Scientist: The target is a flavodoxin-like fold domain-containing protein from Sphingobium.

Target sequence: MPQNIAERERLEQLDVLTFVYPVWFGTPPAMLKGYLERVVGSGIGFGPEADDPKPLANVRLVQISTSSSSTPWLNEKGVPSALHTLFDTYIAEVFGAHATYRLHLDAITQNMGEQRAAARLREVQDFADRVCAEANADRWDRVRAKSES

Starting minibinder: SFLLLILAVVVDQQRRAIRERIRRYRLENGLDPEVSDEEVEASVEVNEEEGPPEVEISAEDDDDEAAGLLVKFIVFLN

This is the structural model for those sequences.
């Protein structure tokens, strides 16, 4: 209880919070859900209409996920839309994230060839570069103004 | 696993971005632009959620010379 409140307060000071995880059975791991409820959601109301202070108001929420299934099969089942709605749009609005980003890498398998693996990691690098560029463009003097005399 | 490779890539990119941000801040303020690895690492926290968490408290950002980003990564392995 006090531990979760202290952890939430540390999260509120972050500029970027990044989750990396596999998608199992079309959804994120249970541990991610638990983290969101216990740490990020501690002490706030639910839903976008709540008046509570938003814990991620100054935080860029970044998610990088993988799946073994290809995107066409997942699209046929509606999985990407459901994931986006529940874990990108809704969760970002509930916690008030300053910005939200997702990169999903499908068809990640143990026997993936070296050339294909390198290409997927290049996608990660390009994605991270874009997020970092946006975070660096924010004026730091506004963020750090409390230490000026 | 491939998740750890992903983590390594994104963490490395963020470290470079933090270094660039601090260097730029120092140049704009007439300070020595050289940034140590220790200063960059103070801005980064990486957690792995695989079992019961053992979480260290991050240092608060009250360093007047730090213009970096405070970032946290959490990887969920299972």
């Amino acid at each position: 209880m006090p531990q979760n409140i202290a952890e939430r307060e540390r999260l509120e000071q972050l500029d970027v919070l990044t989750f990396v995880y596999p998608v199992w059975f079309g959804t994120p791991p249970a541990m991610l859900k638990g983290y969101l409820e216990r740490v990020v959601g501690s002490g706030i109301g639910f839903g976008p209409e709540a008046d509570d202070p938003k814990p991620l108001a100054n935080v860029r929420l970044v998610q990088i996920s993988t799946s073994s299934s290809s995107t066409p099969w997942l699209n046929e089942k509606g999985v990407p839309s459901a994931l986006h709605t529940l874990f990108d749009t809704y969760i970002a609005e509930v916690f008030g994230a300053h910005a939200t980003y997702r990169l999903h890498l499908d068809a990640i398998t143990q026997n993936m060839g070296e050339q294909r693996a390198a290409a997927r990691l290049r996608e990660v690098q390009d994605f991270a570069d874009r997020v970092c560029a946006e975070a660096n463009a924010d004026r730091w003097d506004r963020v750090r103004a409390k230490s000026e005399s | 696993s491939f998740l750890l490779l992903i983590l390594a890539v994104v963490v490395d990119q963020q470290r470079r971005a933090i270094r660039e941000r601090i260097r730029r801040y120092r140049l704009e303020n007439g300070l020595d632009p050289e940034v140590s690895d220790e200063e960059v690492e103070a801005s980064v926290e990486v957690n792995e959620e695989e079992g019961p968490p053992e979480v260290e408290i991050s240092a608060e950002d009250d360093d007047d010379e730090a213009a970096g980003l405070l970032v946290k990564f959490i990887v969920f392995l299972n």

Colleague: Every structure and outcome here is computed rather than measured.

Scientist: The first trial is p.Gln13Arg + p.Val71Pro. Binder Gln13 touches target Gln125 and Ala128 and hydrogen-bonds to Asp129; binder Val71 touches target Val16. Before I order it, does it hurt predicted binding?

Colleague: No, it helps, and becomes the reference, our best design so far. Binder Arg13 forms a salt bridge with target Asp129, and Pro71 meets target Asp15. The pose shifts, pairing binder Arg21 with target Asp15 and binder Gln14 with target Thr18. Charge pairing plausibly contributes, but neither swap is isolated.

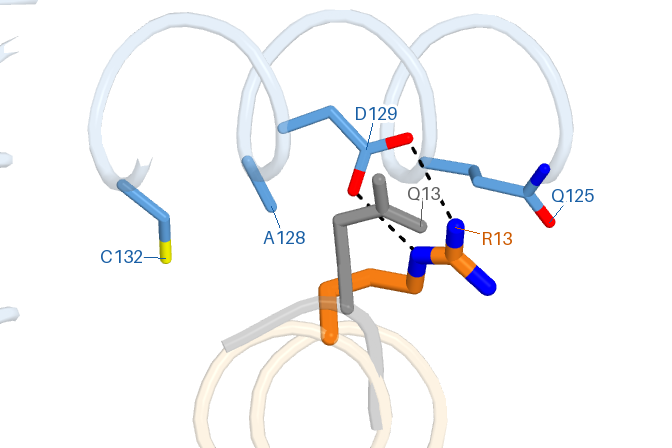
The p.Gln13Arg swap near target Gln125 and Asp129, with the old side chain gray, the new orange and target residues blue. Each close-up shows one of several predicted models, with close polar atoms joined by dashes; the description keeps to bonds found in a majority of the models.

Scientist: In p.Phe2Leu + p.Val9Gly, binder Phe2 starts among target Ile108, Met112, Ala117, Arg120 and Leu121, and Val9 against target Val124 and Gln125. Is predicted binding tighter or looser?

Colleague: Looser. Leu2 keeps only target Ile108 and Leu121, and Gly9 has no stable contact. Smaller side chains probably bury less surface, and glycine may destabilize the binder's first helix.

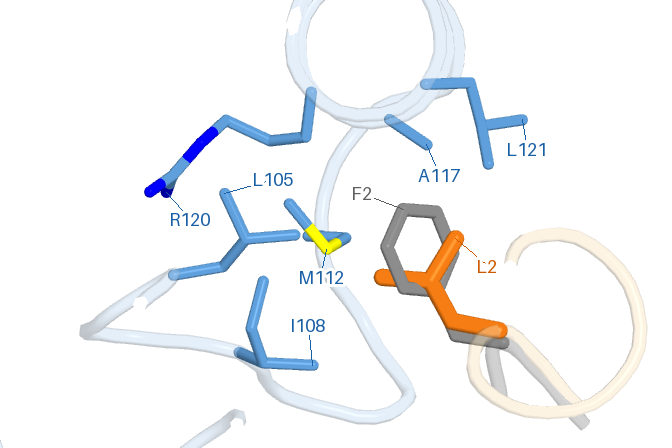
The p.Phe2Leu swap near target Ile108, Met112 and Leu121.

Scientist: I need something at least as good as the reference. Binder Leu5 touches target Leu121, and Arg13 pairs with target Asp129. Does p.Leu5Phe + p.Arg13Asn clear that bar?

Colleague: No, the prediction falls far short. No reliable pose emerges, so contacts cannot explain it. Asparagine cannot form a salt bridge, and phenylalanine might crowd the interface.

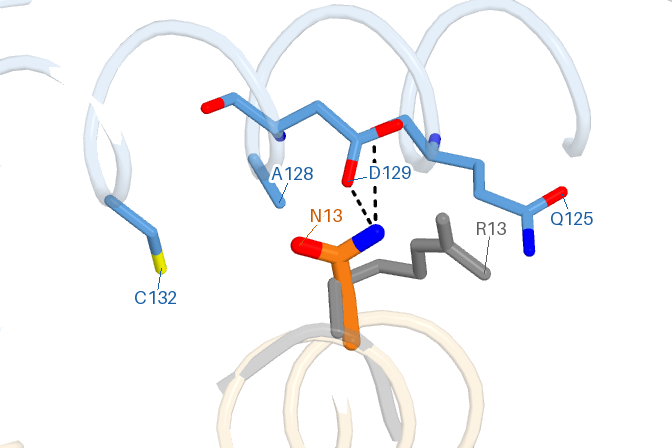
The p.Arg13Asn swap near target Gln125 and Asp129.

Scientist: Binder Pro52 touches target Tyr35 and Arg38; Phe76, on the binder's second strand, touches target Leu17, Phe19, Met31 and Tyr35. Does p.Pro52Asn + p.Phe76Ile hurt predicted binding?

Colleague: No, it helps, and both swaps join the reference. Asn52 has no lasting contact, while Ile76 keeps target Phe19 and Tyr35 and the backbone hydrogen bonds to Thr18 and Val20. Isoleucine's preference for strands may matter, but these contacts alone don't explain the gain.

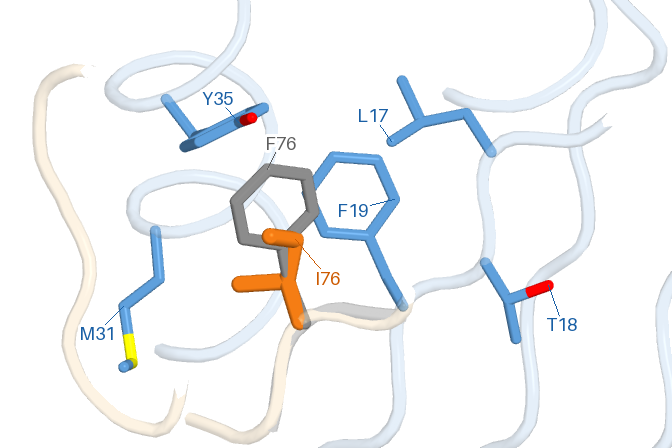
The p.Phe76Ile swap near target Phe19 and Tyr35.

Scientist: Binder Leu3 rests against target Tyr21 and Pro22, and Ile74 against target Leu14 and Leu17. Does p.Leu3Gln + p.Ile74Lys tighten or loosen modelled binding?

Colleague: It loosens it. Gln3 hydrogen-bonds to target Thr66 and Lys74 pairs with target Glu7, but binder Gln14 and Arg21 lose hydrogen bonds. The new bonds may not repay placing polar groups on hydrophobic surfaces.

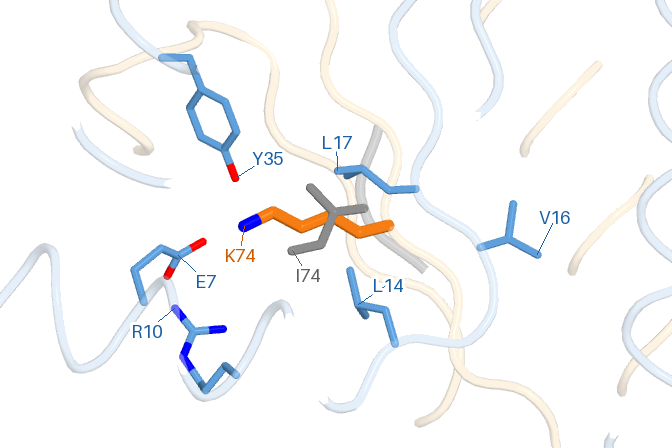
The p.Ile74Lys swap near target Glu7, Leu14 and Leu17.

Scientist: Take p.Leu3Gln + p.Lys72Arg. Binder Leu3 touches target Tyr21 and Pro22, while Lys72 bonds backbone to backbone with target Asp15. Does it at least match the reference?

Colleague: No, it is predicted to fall short. Gln3 again reaches target Thr66, and Arg72 adds target Gln13, Leu14 and Val16. However, binder Gln14 loses its hydrogen bond and Arg21 its salt bridge, possibly outweighing those gains.

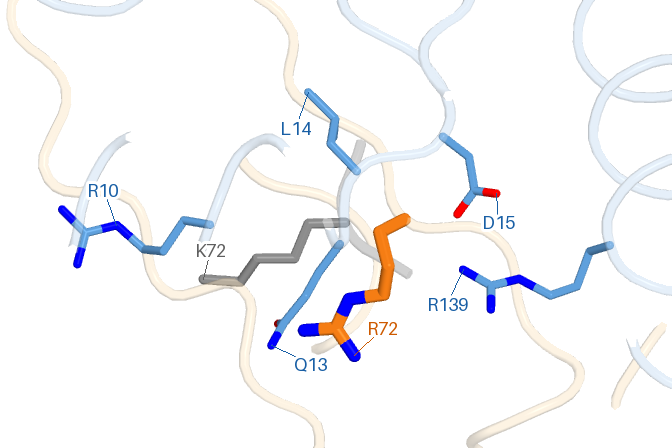
The p.Lys72Arg swap near target Gln13, Leu14 and Asp15.

Scientist: Binder Ala17 sits against target Cys132 and Asn136, and Ile74 against target Leu14 and Leu17. Before I order p.Ala17Arg + p.Ile74Lys, does it hurt?

Colleague: Yes, predicted binding suffers. Arg17 adds target Ala133 but loses a backbone hydrogen bond to Asn136; binder Lys74 keeps both leucines without a salt bridge. Binder Gln14 and Arg21 also lose polar contacts, perhaps because arginine crowds that helix face.

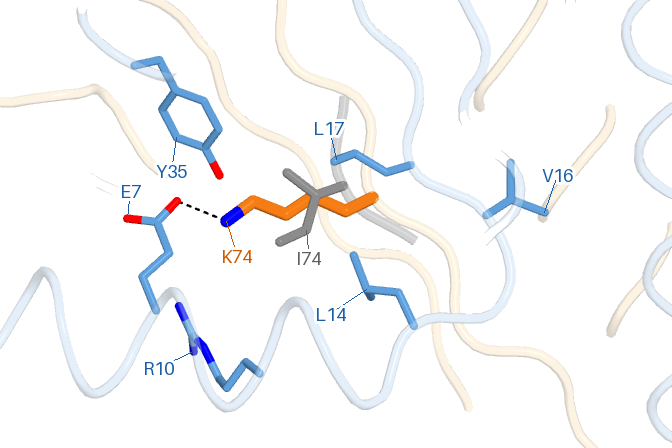
The p.Ile74Lys swap near target Leu14, Val16 and Leu17.

Scientist: With p.Leu69Lys + p.Ile74Lys, binder Leu69 starts without a stable partner, and Ile74 on those same target leucines. Tighter or looser?

Colleague: Looser, in the prediction. Lys69 only grazes target Arg139, and Lys74 pairs with target Glu7. Lys74 has now lost alongside three different swaps, suggesting this site prefers isoleucine, though it never appears alone.

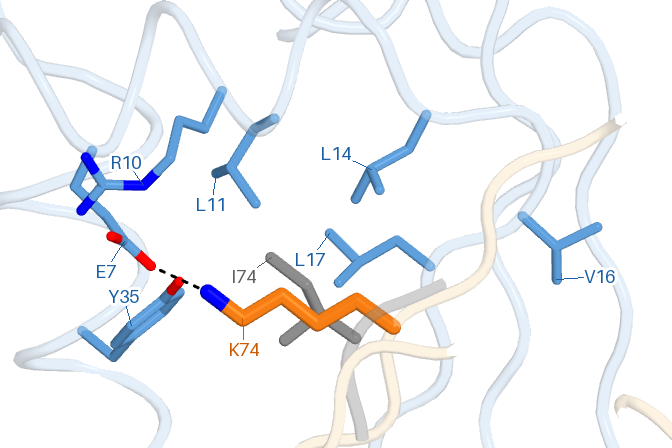
The p.Ile74Lys swap near target Glu7, Leu11 and Leu14.

Scientist: Binder Val9 touches target Leu121, Val124 and Gln125, and Ala17 touches target Cys132. Does p.Val9Thr + p.Ala17Arg meet the reference's standard?

Colleague: No, it is predicted to be far worse, with no trustworthy pose. Burying threonine's hydroxyl could be costly, especially with a bulky residue further along the helix, but there are no contacts to confirm that.

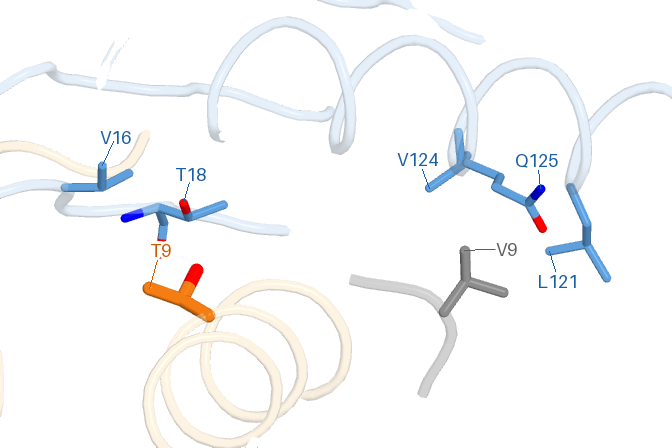
The p.Val9Thr swap near target Leu121 and Val124, with the variant laid onto the earlier pose.

Scientist: Binder Ala17 meets target Cys132 and Asn136, while binder Leu69 has no regular partner. Does p.Ala17Arg + p.Leu69Lys do harm?

Colleague: Yes, modelled binding weakens. Arg17 gains a salt bridge to target Asp15 and binder Lys69 stays unengaged, but the pose shifts and Gln14 loses its bond to target Thr18. All three Arg17 variants lose, consistent with limited room there.

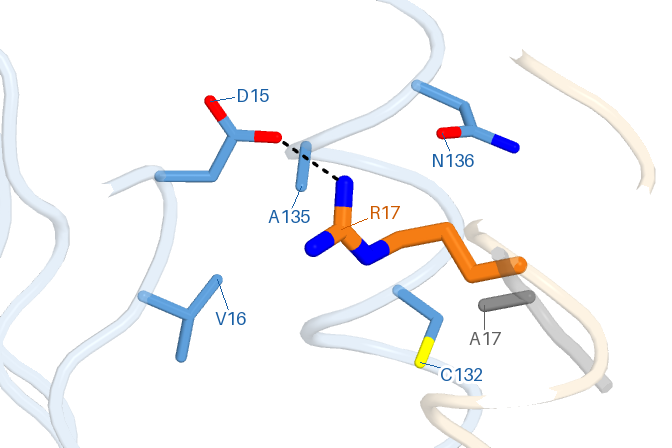
The p.Ala17Arg swap near target Asp15, Cys132 and Asn136.

Scientist: Binder Ile74 touches target Leu14 and Leu17, and Asn78 meets target Val20 and Met31. Is p.Ile74Phe + p.Asn78Glu expected to bind more tightly or loosely?

Colleague: More loosely. Both positions keep their backbone bonds, Phe74 adds target Leu11, and Glu78 adds target Tyr21 and Leu32. The contacts don't explain the loss, though a charge beside hydrophobic residues may be costly.

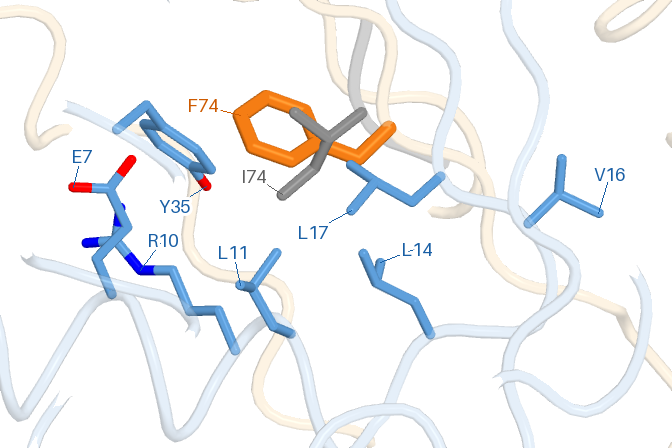
The p.Ile74Phe swap near target Leu11, Leu14 and Leu17.

Scientist: Binder Phe2 occupies the patch around target Met112, and Glu45 forms a salt bridge with target Arg10. Does p.Phe2Trp + p.Glu45Gln clear the bar?

Colleague: No, predicted binding falls short. Trp2 keeps the patch and hydrogen-bonds to target Thr109's backbone, but Gln45 releases target Arg10. That loss, with broken polar contacts at binder Gln14 and Arg21, may outweigh the gain.

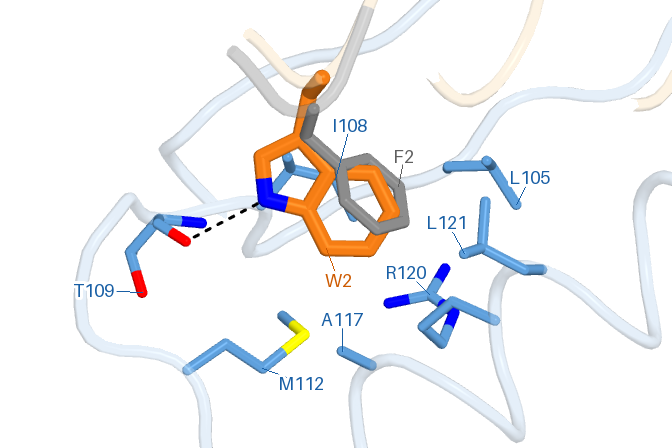
The p.Phe2Trp swap near target Thr109, Met112 and Leu121.

Scientist: Binder Val9 lies against target Leu121, Val124 and Gln125; binder Asn52 has no lasting contact. Would p.Val9Gln + p.Asn52Tyr hurt?

Colleague: Yes, computed binding suffers. Gln9 hydrogen-bonds to target Gln125 but leaves Val124, and binder Tyr52 merely brushes target Arg38. Together with the glycine and threonine variants, this suggests position 9 needs nonpolar packing.

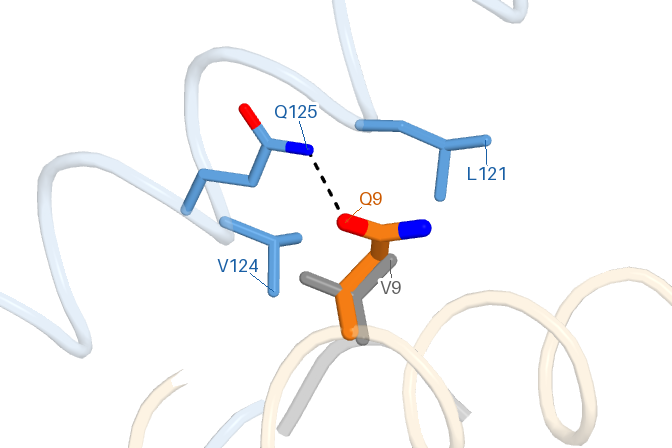
The p.Val9Gln swap near target Leu121, Val124 and Gln125.

Scientist: Binder Lys72 bonds to target Asp15's backbone, and Leu77 touches target Val20. Is p.Lys72His + p.Leu77Arg predicted to be tighter or looser?

Colleague: Much looser. The pose changes, putting His72 against target Trp24, Pro29 and Met31. Arg77 pairs with target Glu7 but also approaches the like-charged Arg10. The binder's strand seems to lose its alignment.

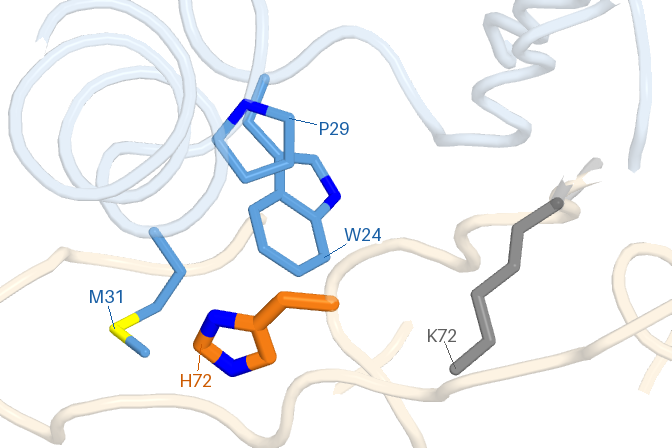
The p.Lys72His swap near target Trp24, Pro29 and Met31, with the old binder laid onto the new pose.

Scientist: Neither binder Tyr25 nor Glu56 consistently touches the target. Is p.Tyr25Arg + p.Glu56Tyr at least as good as the reference?

Colleague: No, the prediction is worse. Binder Arg25 stays unengaged, while Tyr56 contacts and hydrogen-bonds to target Arg10. The contacts leave this loss unexplained.

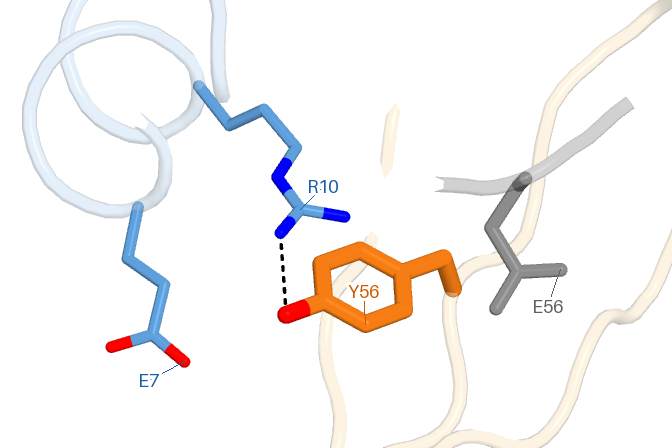
The p.Glu56Tyr swap near target Glu7 and Arg10, with the old binder laid onto the new pose.

Scientist: Binder Glu20 has no stable partner, and Lys72 has its backbone bond to target Asp15. Does p.Glu20Gln + p.Lys72Met hurt?

Colleague: Yes, predicted binding drops. Binder Gln20 remains free, but the pose shifts and Met72 lands on target Tyr21, Met31 and Leu32. Histidine and methionine variants both relocate, whereas arginine stays put, so positive charge at 72 may help position the strand.

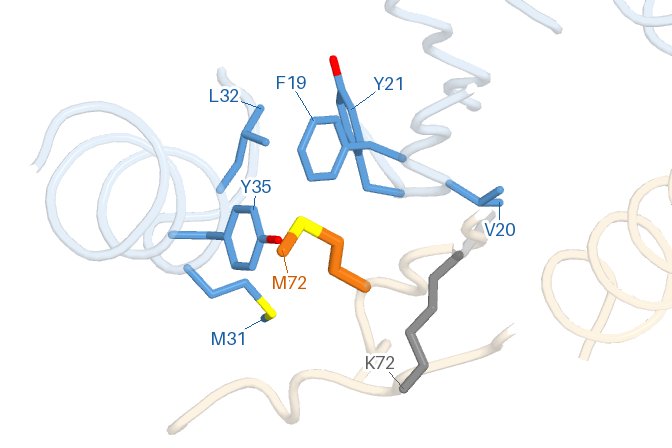
The p.Lys72Met swap near target Tyr21, Met31 and Leu32, with the old binder laid onto the new pose.

Scientist: Binder Arg13 and Glu45 form salt bridges with target Asp129 and Arg10, respectively. Does p.Arg13Met + p.Glu45Arg tighten or loosen modelled binding?

Colleague: It loosens it. Met13 still touches target Gln125, Ala128 and Asp129, but binder Arg45 disengages and the pose shifts. Losing both salt bridges is the likely cost.

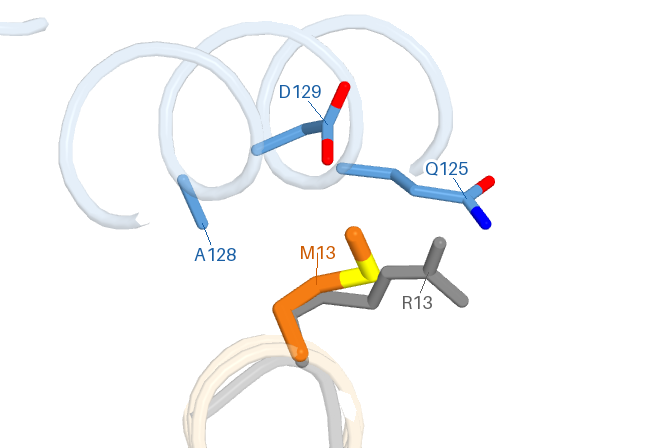
The p.Arg13Met swap near target Gln125, Ala128 and Asp129.

Scientist: Which design is best overall?

Colleague: The one carrying p.Gln13Arg + p.Pro52Asn + p.Val71Pro + p.Phe76Ile. It is predicted to be far better than the start, with a confidently modelled interface.

Final sequence: SFLLLILAVVVDRQRRAIRERIRRYRLENGLDPEVSDEEVEASVEVNEEEGNPEVEISAEDDDDEAAGLLPKFIVILN

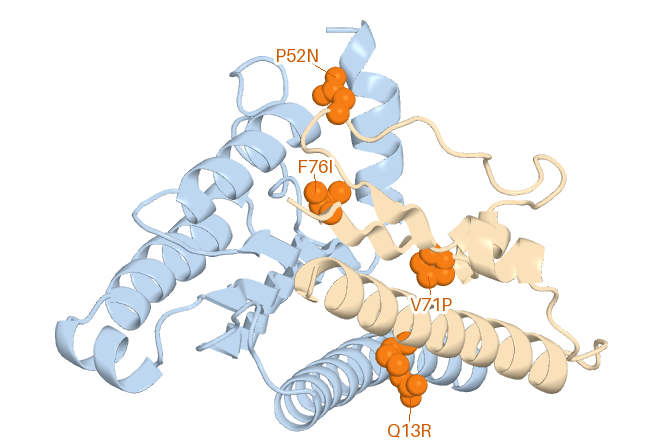
The final complex, with the target pale blue, the binder pale orange and side chains differing from the start as orange spheres.

Scientist: What does this target want from a binder?

Colleague: The predictions favor a helix and a strand working together, though paired swaps make each position's preference an inference. The binder's helix begins with hydrophobic Phe2, Leu3, Leu5, Ile6 and Val9, covering the surface around target Val20, Pro22, Ile108, Leu121 and Val124. Further along, they favor a small Ala17 beside target Cys132, Gln14 bonded to target Thr18, and positive Arg13 and Arg21 facing target Asp129 and Asp15. Elsewhere, binder Glu45 complements target Arg10.

The binder's strand pairs with the target's backbone from Asp15 to Val20. There the predictions favor binder Pro71 leading into Lys72, with branched, nonpolar Ile74 against target Leu14 and Leu17, and Ile76 against target Phe19 and Tyr35.

They disfavor shrinking binder Phe2 or Val9, enlarging Ala17, putting polar side chains at 3, 9, 74 or 77, and giving up the salt bridges. An added contact is no assurance of better predicted binding, particularly when established ones disappear with it.